A tryptophan on a short helix, among leucines, serines and a methionine, was the landmark of this site on a DRTGG domain-containing protein from Eubacteriales. The binder was an antibody Fv, numbered sequentially along each chain.

Target: MTNLELEGLGFVPAGPVPEHEVTGGFCCDLLSWAMSRCTEGKVWFTVMGNINTVAVASLADAAAVVLCQEATWMPDALERAAQQGVALFTTDLPAYEAALVLARRLGQL

Starting heavy and light chains: VH: QVQLLQSGAELVRPGASVTLSCKASGYTSTDFEFHWVKQTPVRGLDWIGAFETYSGGTASNQKVKGRAILTADKSSSTAYMELRSLTSEDSAVYYCTRWDAFEGFHVWGTGTTVTVSS VL: DVLMTQTPLSLPVSLGGQASISCRSSQSGDEDVSNRVLEWYLQKPGQSPKLLIYKASNRFSGVPDRFSGSGSGTDFTLKISRVETEDLGVYYCFQRAGDPHTFGGGTKLEIK

Modelled complex:
Amino acid sequence: MTNLELEGLGFVPAGPVPEHEVTGGFCCDLLSWAMSRCTEGKVWFTVMGNINTVAVASLADAAAVVLCQEATWMPDALERAAQQGVALFTTDLPAYEAALVLARRLGQL
Amino acid sequence: QVQLLQSGAELVRPGASVTLSCKASGYTSTDFEFHWVKQTPVRGLDWIGAFETYSGGTASNQKVKGRAILTADKSSSTAYMELRSLTSEDSAVYYCTRWDAFEGFHVWGTGTTVTVSS
Amino acid sequence: DVLMTQTPLSLPVSLGGQASISCRSSQSGDEDVSNRVLEWYLQKPGQSPKLLIYKASNRFSGVPDRFSGSGSGTDFTLKISRVETEDLGVYYCFQRAGDPHTFGGGTKLEIK
């Protein structure tokens, strides 16, 4: 699947969605750990909606970042994502529940 | 202009605790993962730990795990590091720095000298 | 811990000369990850460290083009052409992939 299908799963786009293949999910709420543990094609579920989240996703070549629990993207994060080609989404779901939605779609359950 | 202003020098006894502060100025509210770095003449620069203000997430070097408590106050844009159970090996200059995923540590505080002596 | 080995520890050079500083990582990980988290810092006497190079080879804003970073994987090099008095200090390599993050031991650049 690609990240273009994430809206169909209930994840709301927060800007342009450059197409990327999805290889799995990733949950992390510490940027310095995500830097070495997020890998190509991951959909990253987090509550950290800042410019450095976008930078980590760009460097790791993540397929998307999904901001969970009604957290909001900061304006400079949205601008950086457009510049770096990082797909951003939001959800009202907690990270675990959002990750299960993706995992079910990927046949990982 | 982005600056990190650190608290003044500390002279403390072995076994005591110290709390160092690092105030950010010139920042927007979007750059709040603070890191701490120790410097001694012998070992040079050593990474101590980090605190992420959005999540409250934290990590620390195993050398100081359990003794270093990293926090921040978002309303004053100030990061804190408390070091407990001090020994002479904790005598050092301690820097705070802002973590940037792309460009690493491009903003540093001025450093705080801690001297542990009986 | 990932060990970052810098050589030499002390580097005397003539003004206008060239300097080369080596940094070797003990971790043989994914090259793309290693390169994107490898940085070089300069600490001038009495100052805080300053970023020179990020992602192994990218100069930070305002850093002169006489500084160049190269290498990949486990072996990285900082080169300085036409050394000036403003370049004196201690150079550190740094990696942000491991837990903990680690600095090299430093290389002191001096005028002979």

All structures and binding outcomes here were computed, not measured. Each round altered the parent sequence, the best design so far, and only predicted improvements were carried forward.

## Round 1: heavy 33

The swap was E to I at heavy position 33, in CDR-H1. The glutamate lay against target L30 and S32 and hydrogen-bonded to the backbone of L31 and S32. Due to this swap, the predicted interaction was severely undermined. No reliable pose emerged, perhaps because isoleucine cannot accept those hydrogen bonds.

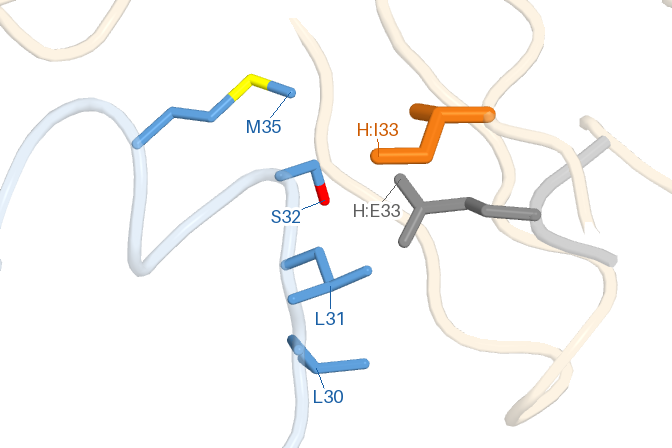
Heavy E to I at position 33 near target L30, L31 and S32, with the old side chain gray, the new one orange and the target blue. Here and below, any dashes link polar atoms that lie close in one sampled model; some don't hold up in repeat predictions, and the text doesn't count them.

## Round 2: light 99

Light CDR-L3 took D to F at position 99, where the aspartate only grazed target W33 and R37. As far as predicted binding went, the swap was neutral. The new ring rested on W33 without evident benefit.

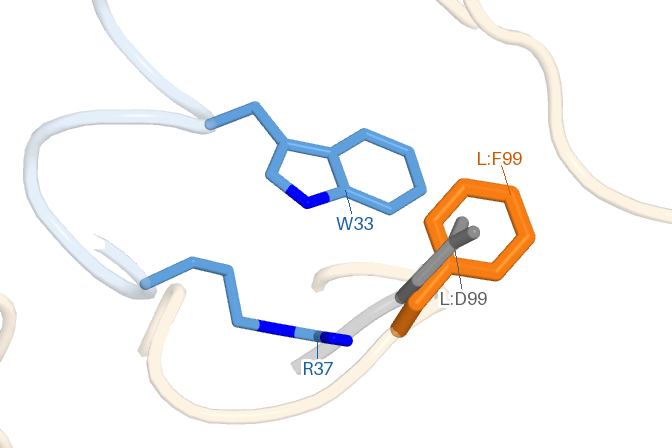
Light D to F at position 99 near target W33 and R37, with the old binder overlaid on the new pose.

## Round 3: heavy 57

Consider G to A at heavy position 57, in CDR-H2, where glycine scarcely reached target D29 and L30. Predicted affinity was raised, and this became the parent sequence. Alanine met both residues, its methyl probably filling a small gap. Heavy Y54 also gained contacts with target G49 and T72, and light H101 with S32.

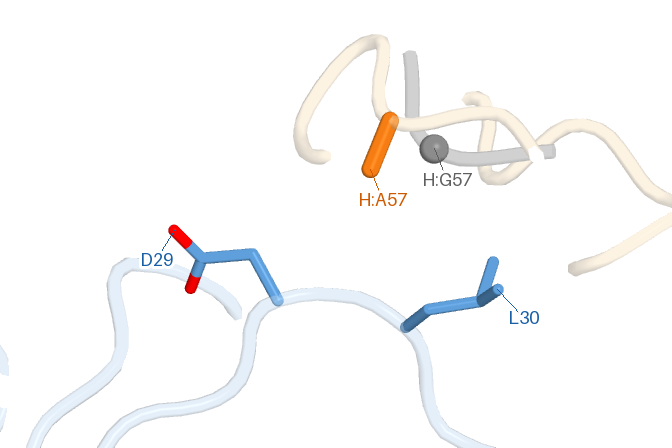
Heavy G to A at position 57 beside target D29 and L30.

## Round 4: heavy 57

Next came A to V at heavy position 57, replacing the methyl against target D29 and L30. This reduced predicted binding. Valine kept only D29, and the contacts just gained by heavy Y54 and light H101 vanished, suggesting that a branched side chain fitted poorly.

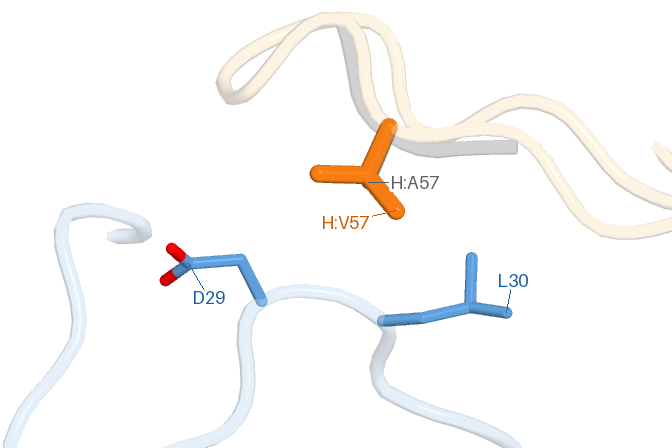
Heavy A to V at position 57 beside target D29 and L30.

## Round 5: light 96

The swap was R to G at light position 96, in CDR-L3, whose backbone hydrogen-bonded to target S36. It was likely neutral for binding. Glycine kept that bond, which needs no side chain, although heavy F102 lost target L59 and light H101 lost S32.

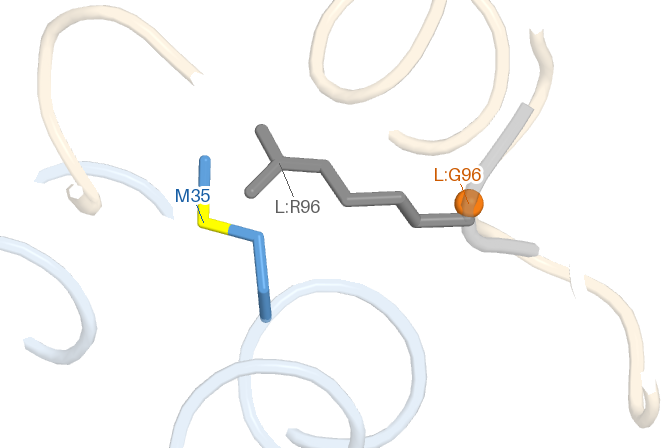
Light R to G at position 96 near target M35.

## Round 6: light 99

This round tried D to N at light position 99. In the current parent sequence, the aspartate touched target W33 and formed a salt bridge with R37. The modelled interaction was greatly weakened. Asparagine kept W33 but lost the salt bridge. Charge may have mattered, yet uncharged phenylalanine had been tolerated before that bridge appeared, so any such need probably depended on context.

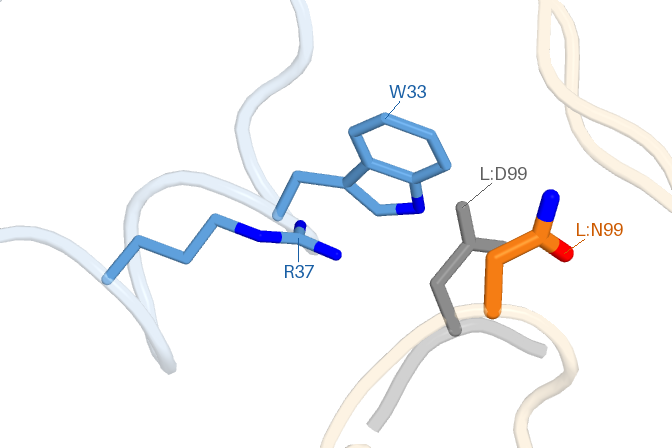
Light D to N at position 99 near target W33 and R37.

## Round 7: heavy 31, 55 and 101

Three heavy swaps came together: D to G at position 31, S to Q at position 55 and A to V at position 101. D31 had no stable contact, S55 touched target D29 and M48 and bonded to the D29 backbone, and A101 touched target A55 and bonded through its backbone to N52. For predicted binding, the set was highly detrimental.

Glycine picked up a backbone bond to N52, glutamine moved to target V47 and M48, and valine met A55 and V56. Losing the original hydrogen bonds may have hurt, but no single swap could be blamed.

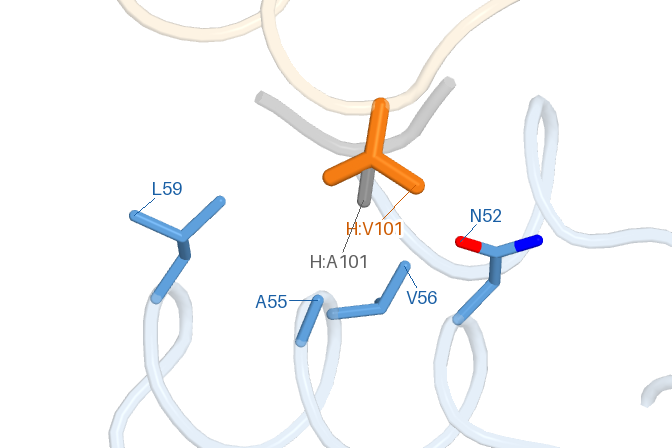
Heavy A to V at position 101 among target N52, A55, V56 and L59.

## Round 8: heavy 57

Consider A to L at heavy position 57, where alanine contacted target D29 and L30. Predicted affinity fell sharply. Leucine retained only D29, while heavy S55 lost target M48 and heavy A101 lost its bond to N52. As with valine, the space seemed too small.

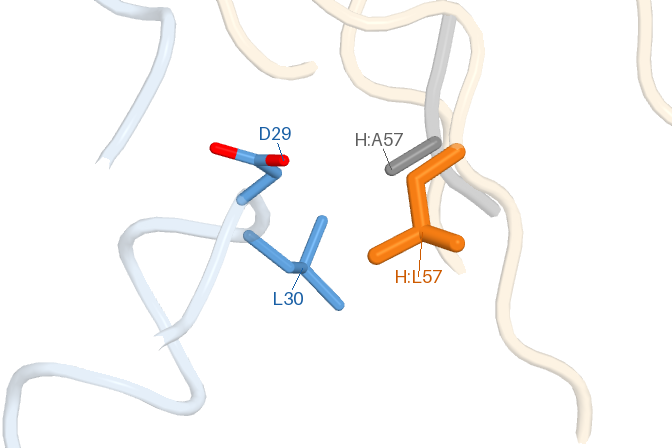
Heavy A to L at position 57 beside target D29 and L30.

## Round 9: heavy 33 and 57, light 99

The swaps were E to N at heavy position 33, A to Y at heavy position 57 and D to Q at light position 99. The old residues had respectively gripped target L30 through S32, touched D29 and L30, and engaged W33 and R37. The variant greatly reduced predicted binding and gave no trustworthy pose. Each position had already proved sensitive, so any could have contributed.

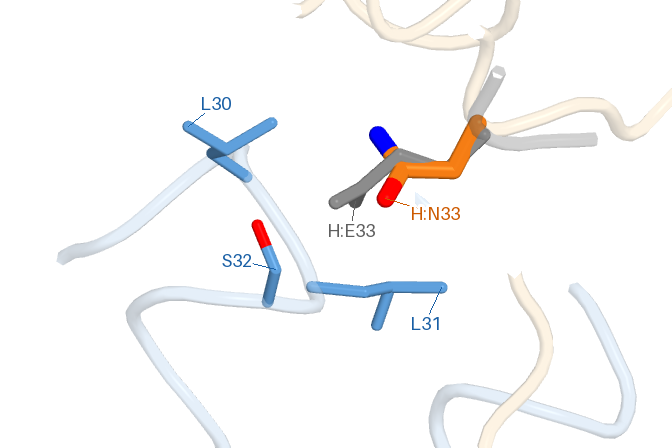
Heavy E to N at position 33 near target L30, L31 and S32.

## Round 10: heavy 55

The swap was S to T at heavy position 55, where serine touched target D29 and M48 and bonded to the D29 backbone. It was predicted to be very detrimental. The hydrogen bond survived, but threonine and heavy A57 both lost their packing against D29, and heavy Y54 lost target G49 and T72. The added methyl probably displaced a snug loop.

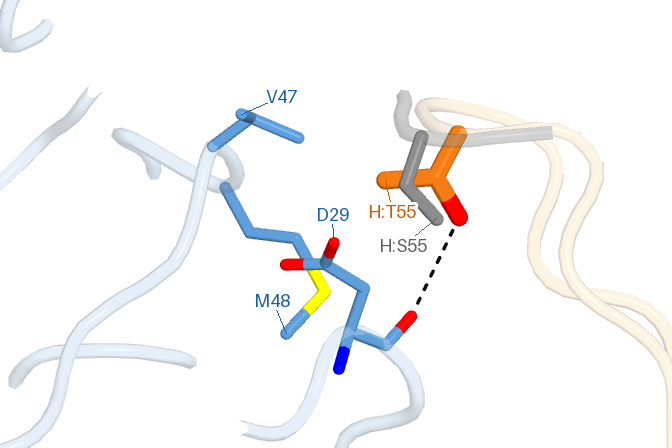
Heavy S to T at position 55 near target D29, V47 and M48.

## Round 11: heavy 54, light 33 and 101

This round combined Y to K at heavy position 54, V to I at light position 33 and H to F at light position 101. The tyrosine had covered target V47 through G49 and bonded to the T72 backbone, the valine touched S36, and the histidine touched and hydrogen-bonded to S32. The predicted interaction was reinforced, and all three entered the parent sequence.

Lysine kept only M48, isoleucine stayed on S36, and phenylalanine met both S32 and W33. Aromatic contact with the tryptophan was a plausible gain, though never tested alone.

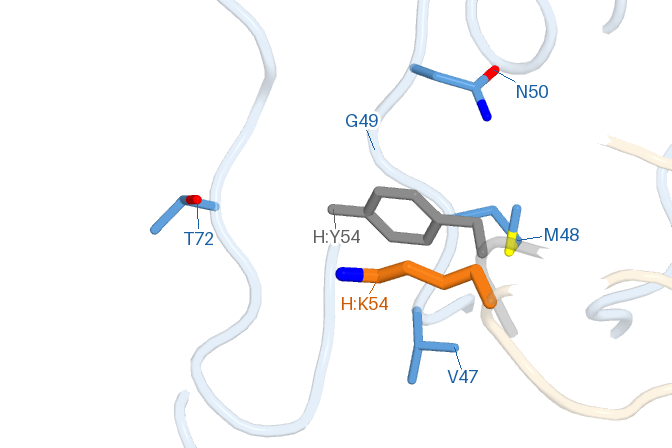
Heavy Y to K at position 54 near target V47, M48, G49 and T72.

## Round 12: light 96

R to G at light position 96 returned, with the arginine backbone still bonded to target S36. For predicted binding it was now beneficial, and it joined the parent sequence. Glycine only brushed S32 and S36, but light A97 took over the backbone bond, and heavy F102 gained target I51 and N52. Flexibility may have let the loop resettle, helping only alongside the previous round's swaps.

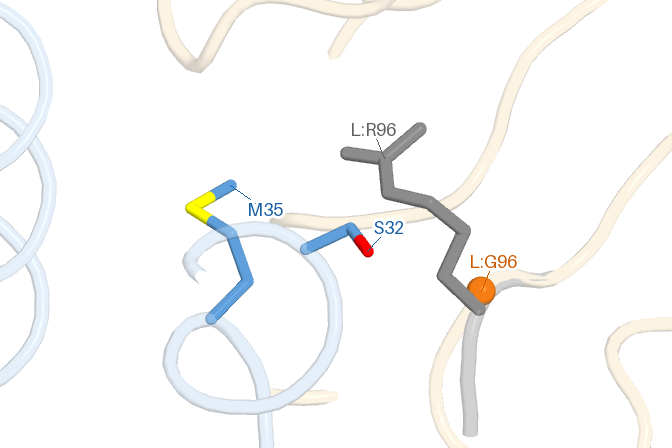
Light R to G at position 96 near target S32 and M35.

## Round 13: heavy 102, light 97 and 101

Consider F to L at heavy position 102, A to P at light position 97 and F to M at light position 101. The heavy ring had spanned target I51, N52, A55 and R80, the alanine backbone bonded to S36, and the light ring touched S32 and W33. Predicted affinity was lowered.

Leucine kept only A55, methionine kept only S32, and proline met S32 and M35 but lost the bond. Any of these losses might have outweighed the regained salt bridge between light D99 and target R37.

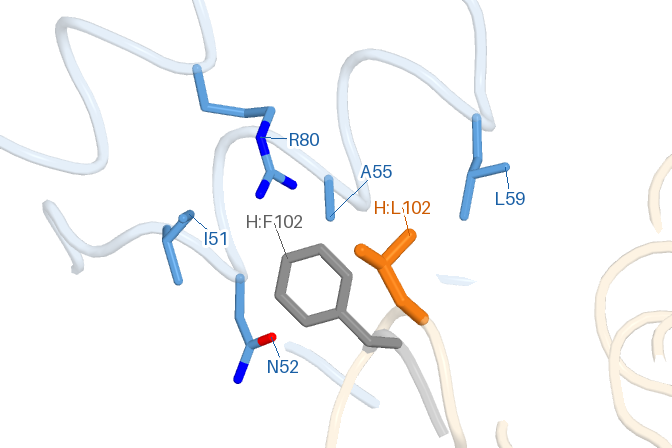
Heavy F to L at position 102 among target I51, N52, A55 and R80.

## Round 14: heavy 58

The swap was T to L at heavy position 58, which only skimmed target L30. It did essentially nothing to predicted binding. Leucine stayed equally peripheral, which probably explains the tolerance.

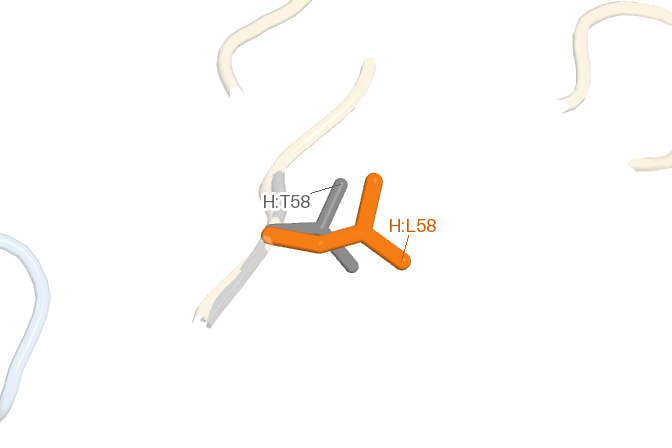
Heavy T to L at position 58, with no target residue close enough to draw.

## Round 15: heavy 101

Heavy CDR-H3 took A to I at position 101, where alanine touched target N52 and bonded to it through the backbone. The swap was likely detrimental to binding. Isoleucine reached M35, N52, A55 and V56, but that bond disappeared, as it had with valine, and heavy F102 lost target R80. Extra bulk apparently spoiled the loop's placement.

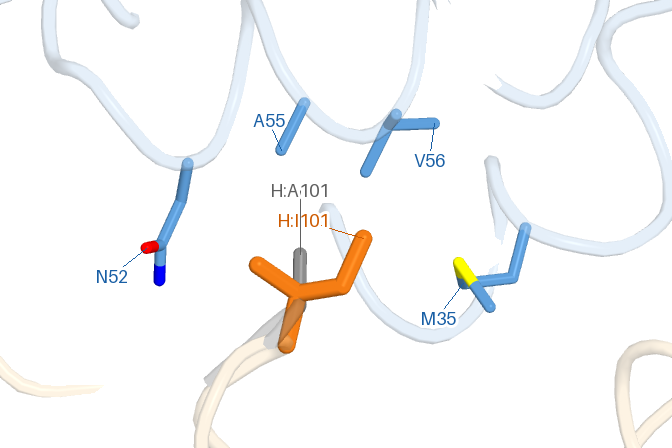
Heavy A to I at position 101 among target M35, N52, A55 and V56.

## What the predictions favored

The best design came from round 12 and was predicted to bind far better than the start, with a confidently modelled interface. It carried heavy K54 and A57 with light I33, G96 and F101.

Final sequence: VH: QVQLLQSGAELVRPGASVTLSCKASGYTSTDFEFHWVKQTPVRGLDWIGAFETKSGATASNQKVKGRAILTADKSSSTAYMELRSLTSEDSAVYYCTRWDAFEGFHVWGTGTTVTVSS VL: DVLMTQTPLSLPVSLGGQASISCRSSQSGDEDISNRVLEWYLQKPGQSPKLLIYKASNRFSGVPDRFSGSGSGTDFTLKISRVETEDLGVYYCFQGAGDPFTFGGGTKLEIK

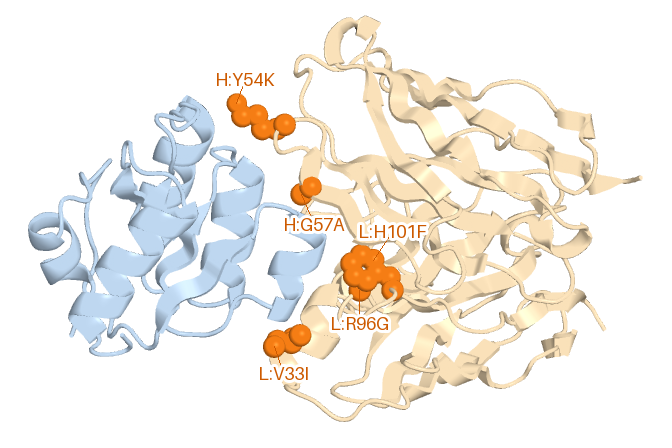
The final complex, with the target pale blue, the binder pale orange and side chains changed from the start as orange spheres.

The predictions favored glutamate at heavy 33, bonding to the backbone of target L31 and S32, and small residues in tight places: serine at heavy 55 and alanine at heavy 57 against D29, and alanine at heavy 101 against N52. Aromatic rings at heavy 102 and light 101 covered the I51 to A55 patch and W33, though neither was tested alone. Heavy W99 and light R36, never varied, held target M35. Glycine suited light 96 in the final context, and heavy 58 tolerated leucine.

The changes to avoid were a hydrophobic replacement for heavy E33, asparagine at light 99, and added bulk at heavy 55, 57 or 101, even when it reached more of the target.